Q: The target is an archaeal PIN domain-containing protein: MKLIVDANILFAGLIKEGSTAELLISDKLQLFAPEFLFAEFTKYKDVILRKTHRNEEEFNNFLETLKEQISVVPKKEITPFMDEADKISPDPKDTIYLALAIALKSNIWSNDGKLKQGQDKITIYSTVELIKKTNIIKTNL

The starting antibody Fv, with VH and VL each numbered sequentially, is: VH: QITLKESGPTLVKPTQTLTLTCTFSGFSLPTTLVIDSWIRQPPGKALEWLALIQGDDKKANNPSLKSRLTVTKDTSKNQVVLTMTNMDPVDTATYYCARWNFIEQEEYWGQGTLVTVSS VL: DIQMTQSPSSLSTSVGDRVTITCRASQGVLEQLAWYQQKPGKAPKLLIYEADKLQSGVASRFSGSGSGTDFTFTISSLQPEDVATYFCQQYVVKTRTFGQGTKLEIK

Structure prediction before any mutation:
Amino acid sequence: MKLIVDANILFAGLIKEGSTAELLISDKLQLFAPEFLFAEFTKYKDVILRKTHRNEEEFNNFLETLKEQISVVPKKEITPFMDEADKISPDPKDTIYLALAIALKSNIWSNDGKLKQGQDKITIYSTVELIKKTNIIKTNL
Amino acid sequence: QITLKESGPTLVKPTQTLTLTCTFSGFSLPTTLVIDSWIRQPPGKALEWLALIQGDDKKANNPSLKSRLTVTKDTSKNQVVLTMTNMDPVDTATYYCARWNFIEQEEYWGQGTLVTVSS
Amino acid sequence: DIQMTQSPSSLSTSVGDRVTITCRASQGVLEQLAWYQQKPGKAPKLLIYEADKLQSGVASRFSGSGSGTDFTFTISSLQPEDVATYFCQQYVVKTRTFGQGTKLEIK
């Protein structure tokens, strides 16, 4: 399945041990993101390091792992769909992810309830939905 | 509309390595947002997915074939290459390449090539 | 691995009849299911993607439904050119799997 990830899914994978991190690194999903995703993720680096008590090396290793799992889509492939996405976007921060979803005819992986309830053109899967409705990762607890 | 063509040997002896090439030609909009796949079909049997390679070199192989499969691409030649080691008579099949274009939402297949593995 | 089981294995029916083929997944695949048509001596052709979406250029008599583990493919009125083998495929994960196929014939 084609899944577009947002920056908050990446933060959840770094901050929390558990299912989000396991899904991100499983190599079972076809993950996509807009070109600027890693720049946005890096913008919050200092906050993340303070919150998790992680060093720069640990953060950079996680970032390298994410780059192996996520296909980055060039801005030029997304731009033609920005106007269409803006018409349905519940929040300006979501517009580029919706534009990419329209371009790829794909779903979005996000825990953002406003994004899920604020439009019905693009299917939004939460982390819980992905785990419960598939068996991509085994919860051996 | 693009055209795909599989090329390589049609007869292989057991234990030999098979190398198949998929060559892409014809008009299409330039994009790196594609998936190229190899699929095989034994005579009169079901389709079996073998491997994929994405436009950004991300790959996946059929786990039942383990490390026997290697998929690579040569963008300068518009080619995707499948290598399959340690061929056995059970690997006798028609081998197809296919491309999915994410932007166009179109799937293109080659005509297939029959590979016979005989001892 | 995700196993896909089709039913029936073969089907013989008359022109104009409604045809129904089912596909069951061994685990949830959401709506990430495709249906393929393969005519003798030819490569497979994609008919349906995302369980219920018609591929461009495919006749409207073909349809699909379902989500999770249980899926249905329908031909509303069988035509002579629809003689083929039909396959379902899951693509919820990168390691795609096909059903065993359903051979459709006309009486």

A: All structures and outcomes here are computed predictions, plausible but unverified by measurement.

Q: What does VH K58R do to binding?

A: It greatly impairs predicted binding. In CDR-H2, VH K58 hydrogen-bonds to the backbone of target K67 and rests against target E68, Q69 and I70. Arginine keeps the charge, but this candidate cannot be placed reliably, so the cause is unclear.

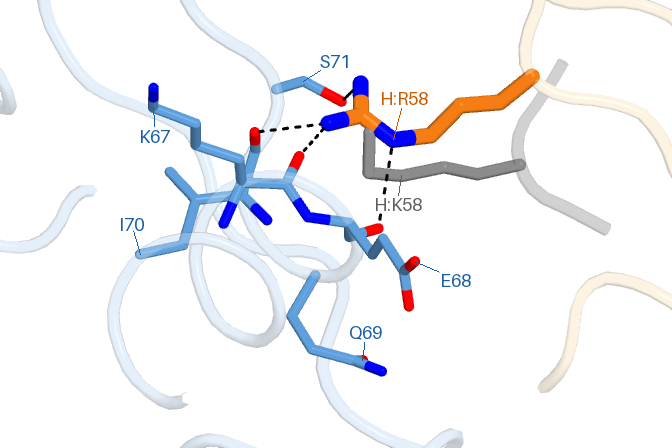
VH K58R is shown beside target K67 to S71, with the old side chain gray, the new one orange and target residues blue. Dashes in these pictures mark polar contacts in a single prediction; the discussion ignores those that don't recur across predictions.

Q: After VH K58T, does the binder attach better?

A: No, it is predicted to attach far less well, and its position is uncertain. Threonine may be too short to reach the target backbone as lysine does.

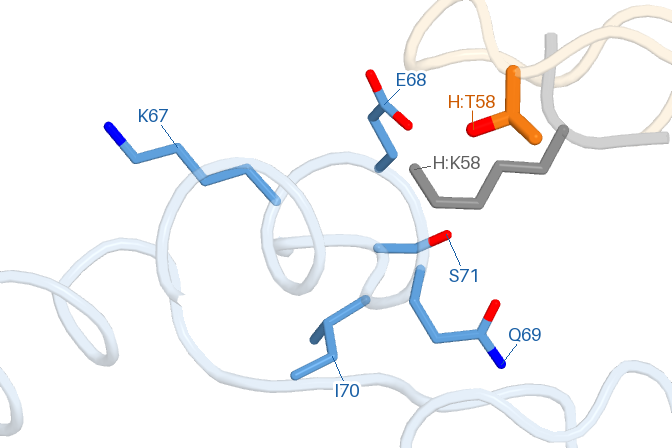
VH K58T is shown beside target K67 to S71.

Q: Is VL E50Y likely to hurt the interaction?

A: Yes, it is expected to hurt badly. VL E50, in CDR-L2, only grazes target K105, and no dependable pose emerges with tyrosine. Lost charge or added bulk could matter, but so faint a contact explains little.

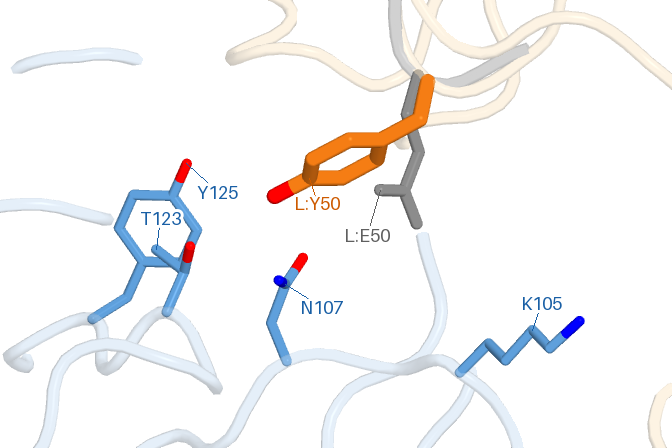
VL E50Y is laid onto the incumbent's pose near target K105, N107, T123 and Y125.

Q: Give me a call on VH K58L: keep, cut, or indifferent?

A: Indifferent; predicted binding is about flat, so lysine stays. Leucine gives up the backbone hydrogen bond and only brushes target E68 and S71. The binder shifts, losing the bond from VH D56 to target S71 but gaining, among other contacts, a salt bridge from VL E31 to target K133. These changes may offset one another.

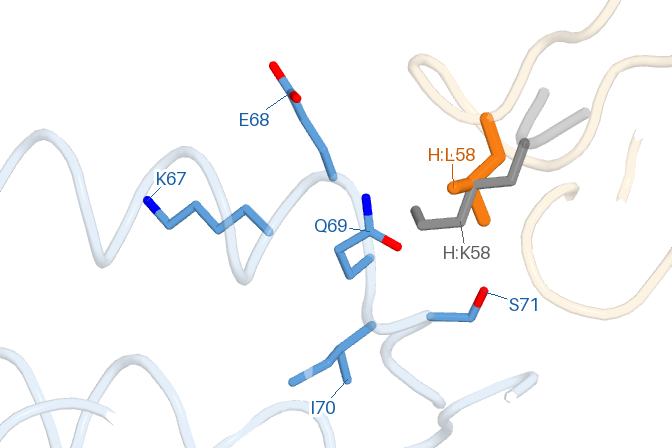
VH K58L is shown beside target K67 to S71.

Q: How does predicted affinity change with VH F102E and VL K94R together?

A: Predicted affinity rises, making this candidate the incumbent. In CDR-H3, VH F102 lies against target K2 and F32, whereas glutamate forms a salt bridge with that lysine. In CDR-L3, VL K94 contacts target D27 to Q30, with a salt bridge and a backbone hydrogen bond, whereas arginine merely skims target E68 and Q69.

The binder also moves: VH T31 and T32 gain hydrogen bonds to target E77, while VH Q54 loses one to target Q30. Neither edit can take the credit alone.

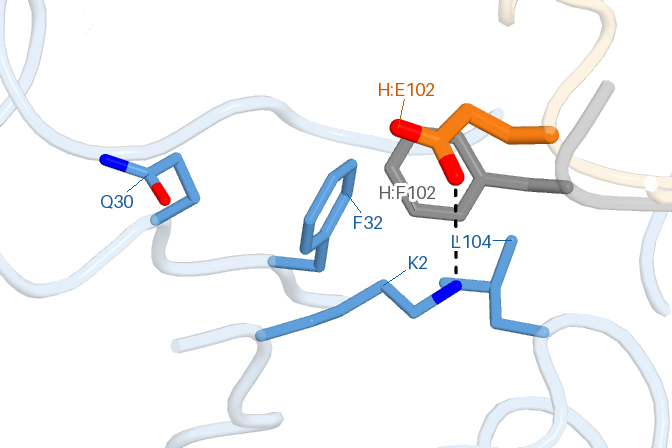
VH F102E is shown with target K2, Q30, F32 and L104.

Q: Explain what VH L33R with VL G28W does to binding.

A: The pair severely impairs modelled binding. VH L33, in CDR-H1, sits on a hydrophobic patch of target F32, V73 and L104, and the backbone of VL G28, in CDR-L1, hydrogen-bonds to target K28. The candidate has no trustworthy pose. Burying a charge or replacing a flexible glycine with a large ring could each be responsible.

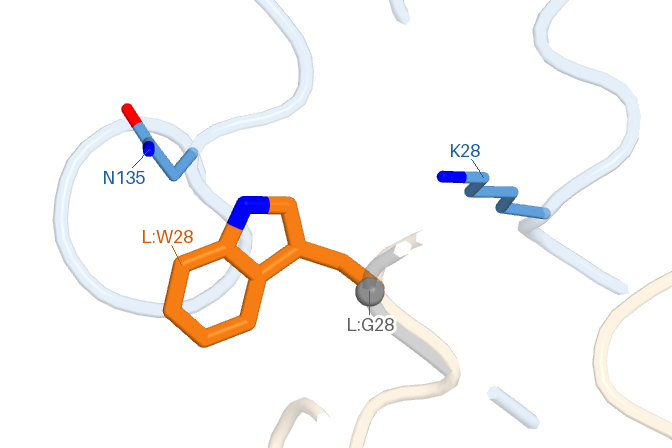
VL G28W is laid onto the incumbent's pose near target K28 and N135.

Q: Does the binder attach better after VL E31W?

A: No, predicted attachment is much weaker. This CDR-L1 glutamate forms a salt bridge with target K133. Tryptophan instead lies against target M1 and K133, which apparently cannot make up for the charge pair.

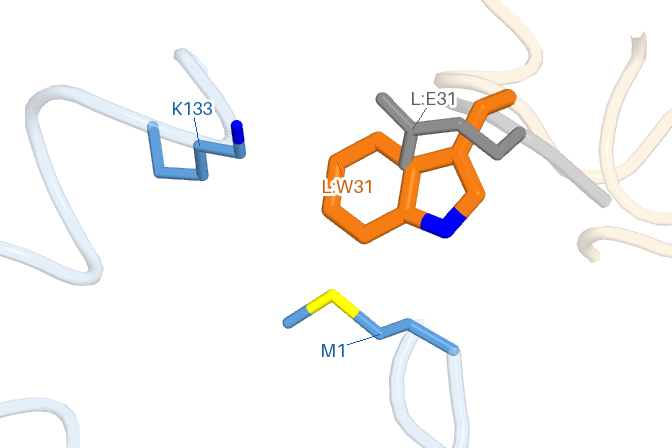
VL E31W is shown with target M1 and K133.

Q: Are VL Q32D and VL R94L together likely to hurt?

A: Yes, the predicted harm is large. In CDR-L1, VL Q32 rests on target M1, and aspartate hydrogen-bonds to that residue's backbone. Leucine trades arginine's faint contacts for a light touch on target Q30. Elsewhere, VH L33 loses target F32 and VH D56 loses its bond to target S71. This candidate cannot separate the two edits.

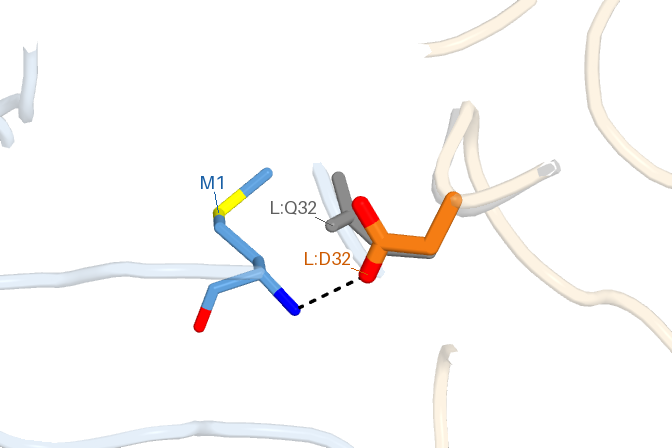
VL Q32D is shown with target M1.

Q: Keep, cut, or indifferent on VL R94A?

A: Cut; computed binding worsens sharply, with no reliable placement. Arginine only skims target E68 and Q69, so its contacts do not explain a loss this large.

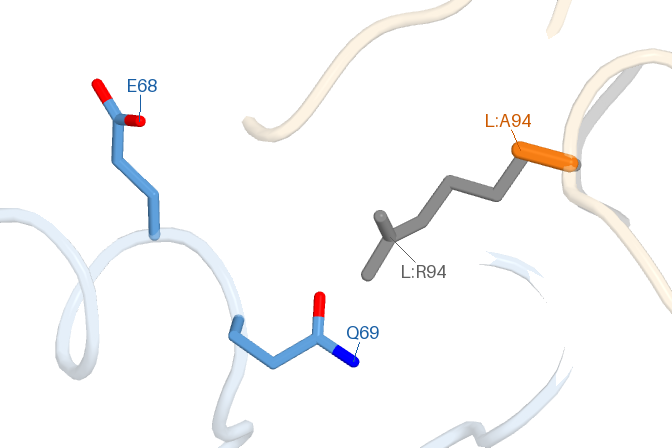
VL R94A is laid onto the incumbent's pose near target E68 and Q69.

Q: Describe the change in predicted affinity from VL V93A.

A: Predicted affinity falls steeply. This CDR-L3 valine nestles against target D27 and K28, while alanine hardly reaches the aspartate. The lost methyl groups probably supply useful packing along this target loop.

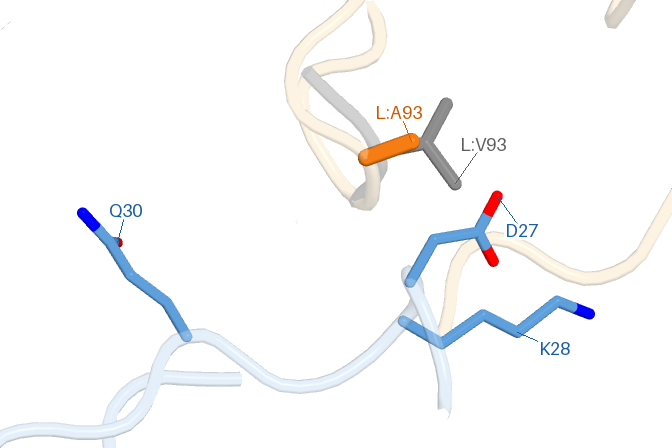
VL V93A is shown with target D27, K28 and Q30.

Q: What does VH E102Y do to binding?

A: It enhances predicted binding and joins the incumbent. The salt bridge to target K2 gives way to a ring lying against target K2, F32 and L104. Covering that largely hydrophobic surface seems worth more than pairing with its charge.

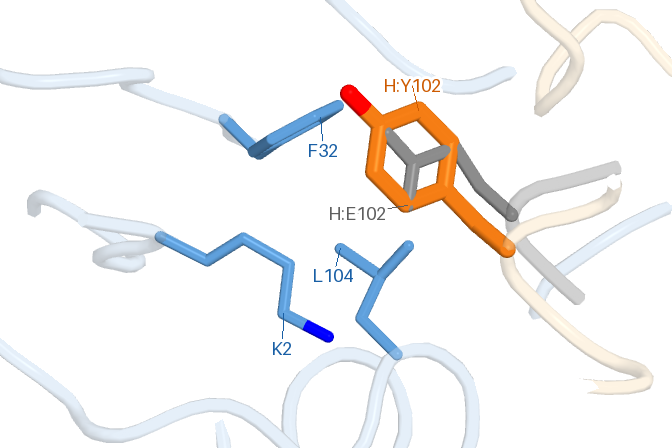
VH E102Y is shown with target K2, F32 and L104.

Q: After VH K58Y, does the binder attach better?

A: No, it is expected to attach far less well. The lysine now hydrogen-bonds to the backbones of target K67 and I70 and leans on target E68. A rigid ring may not fit there, though the pose is too uncertain to tell.

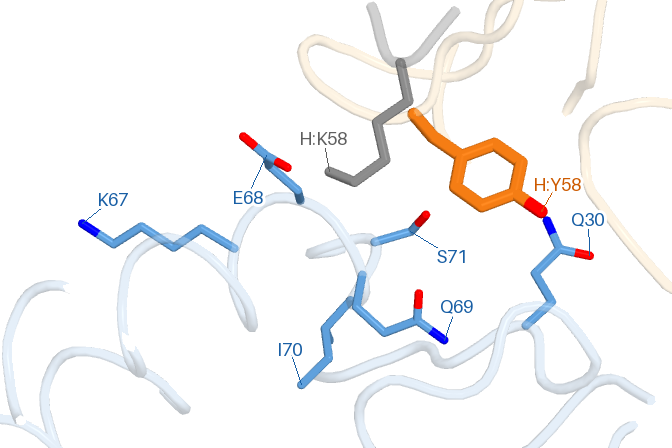
VH K58Y is shown with target Q30 and K67 to S71.

Q: Is VL Q27Y likely to hurt the interaction?

A: Yes, it is predicted to hurt greatly. The CDR-L1 glutamine hydrogen-bonds to target K28, whereas tyrosine finds no lasting contact. Losing that bond is a plausible cause.

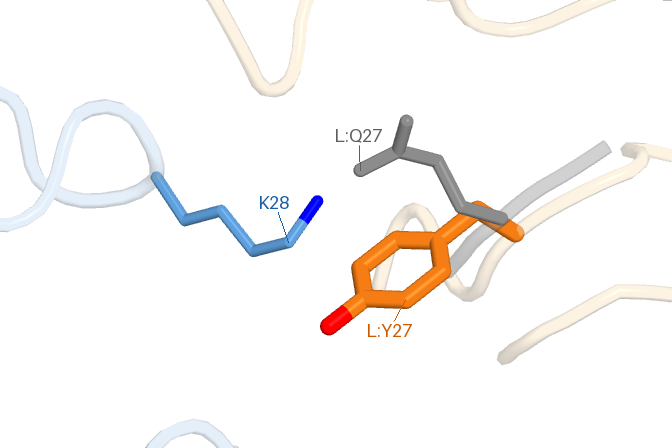
VL Q27Y is shown with target K28.

Q: What is the call on VH Y102I?

A: Cut; modelled binding is far worse, and the binder's placement is unresolved. Isoleucine is hydrophobic, but presumably offers neither a flat ring across target K2, F32 and L104 nor glutamate's alternative of a salt bridge.

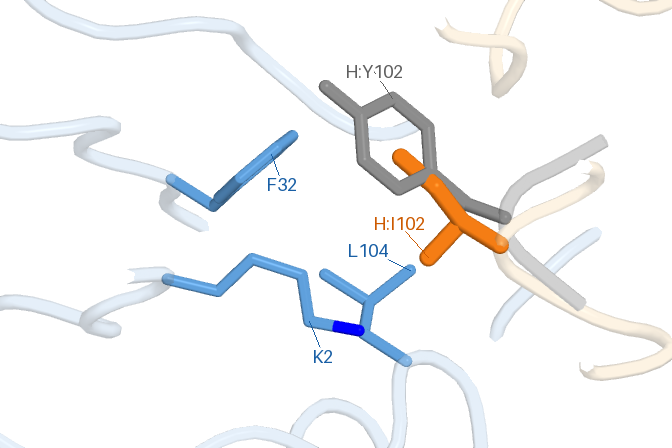
VH Y102I is shown with target K2, F32 and L104.

Q: How does predicted affinity respond to VL Q32D alone?

A: Predicted affinity rises, and the edit is carried forward. Simple contact with target M1 becomes a hydrogen bond to its backbone, apparently outweighing a lost contact between VH T32 and target P74. This casts suspicion on VL R94L in the earlier pair, although VH position 102 also differs between those candidates.

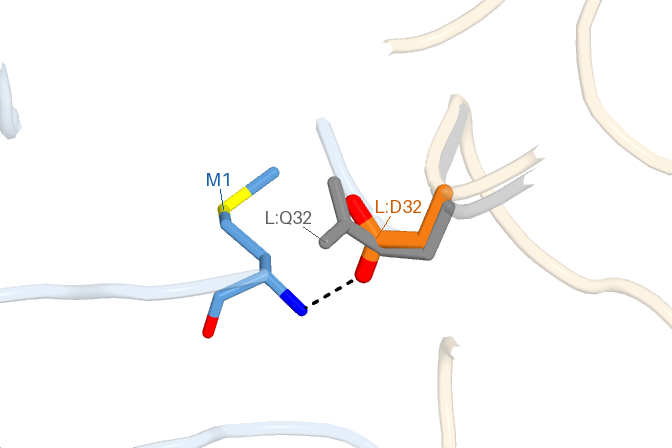
VL Q32D is shown with target M1.

Q: Explain what VL V93T does to binding.

A: It leaves predicted binding essentially unchanged, so valine stays. Threonine keeps the contact with target D27, though not target K28. Its valine-like branched shape may be why it is tolerated better than alanine.

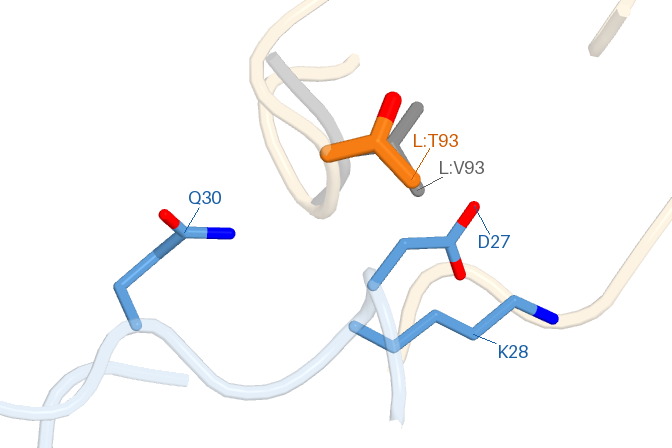
VL V93T is shown with target D27, K28 and Q30.

Q: Does the binder attach better after VL R94K?

A: No, it is predicted to attach about as before, and arginine stays. A hydrogen bond to target Q30 fades to a light touch, suggesting that a long, positive side chain matters more than that bond.

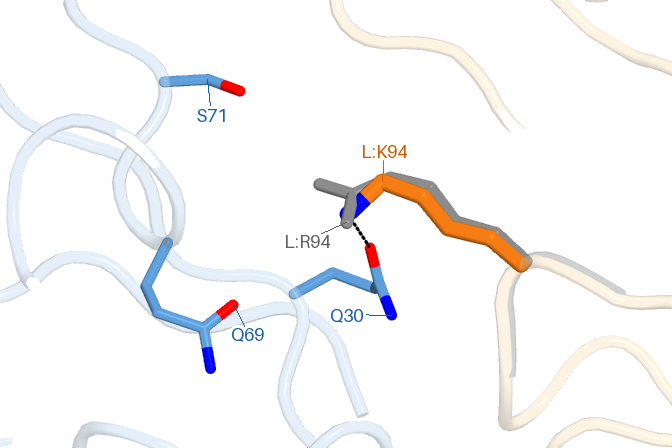
VL R94K is shown with target Q30, Q69 and S71.

Q: Which candidate ranks best overall?

A: The incumbent, which differs from the start by VH F102Y, VL Q32D and VL K94R. It is predicted to bind far better than the start, with a confidently modelled interface.

Its sequence is: VH: QITLKESGPTLVKPTQTLTLTCTFSGFSLPTTLVIDSWIRQPPGKALEWLALIQGDDKKANNPSLKSRLTVTKDTSKNQVVLTMTNMDPVDTATYYCARWNYIEQEEYWGQGTLVTVSS VL: DIQMTQSPSSLSTSVGDRVTITCRASQGVLEDLAWYQQKPGKAPKLLIYEADKLQSGVASRFSGSGSGTDFTFTISSLQPEDVATYFCQQYVVRTRTFGQGTKLEIK

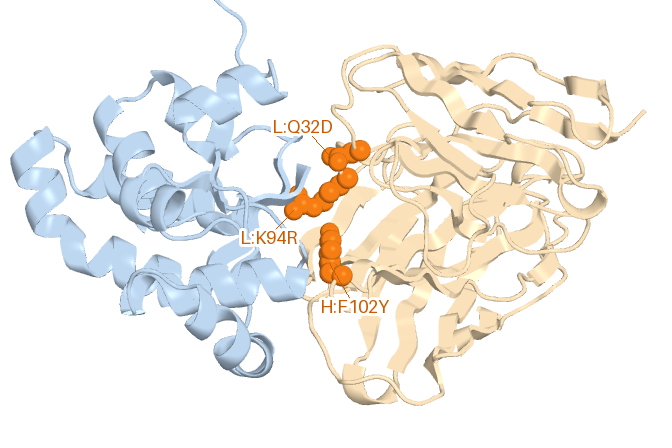
The whole final complex is shown with the target pale blue, the binder pale orange and side chains that differ from the start as orange spheres.

Q: What does this target want from a binder?

A: The predictions favor covering the patch around target F32 and L104 with tyrosine at VH 102 and leucine at VH 33. Polar contacts accompany them: VH T31 and T32 bond to target E77, and VH Q54 and D56 to target S71, though no candidate varies these. Lysine suits VH 58, where it reaches the target backbone, and leucine is the only tolerated replacement among those tried.

In VL, they favor glutamine at 27 for target K28, glutamate at 31 for target K133, and aspartate at 32 for the backbone of target M1. VL 93 does best with a small branched side chain, valine or threonine, and VL 94 with arginine or lysine.

They disfavor aromatic rings at VH 58 and VL 27, 31 and 50, arginine or threonine at VH 58, isoleucine at VH 102, and alanine at VL 93 or 94. VH L33R, VL G28W and VL R94L also look risky, but that evidence comes only from paired edits.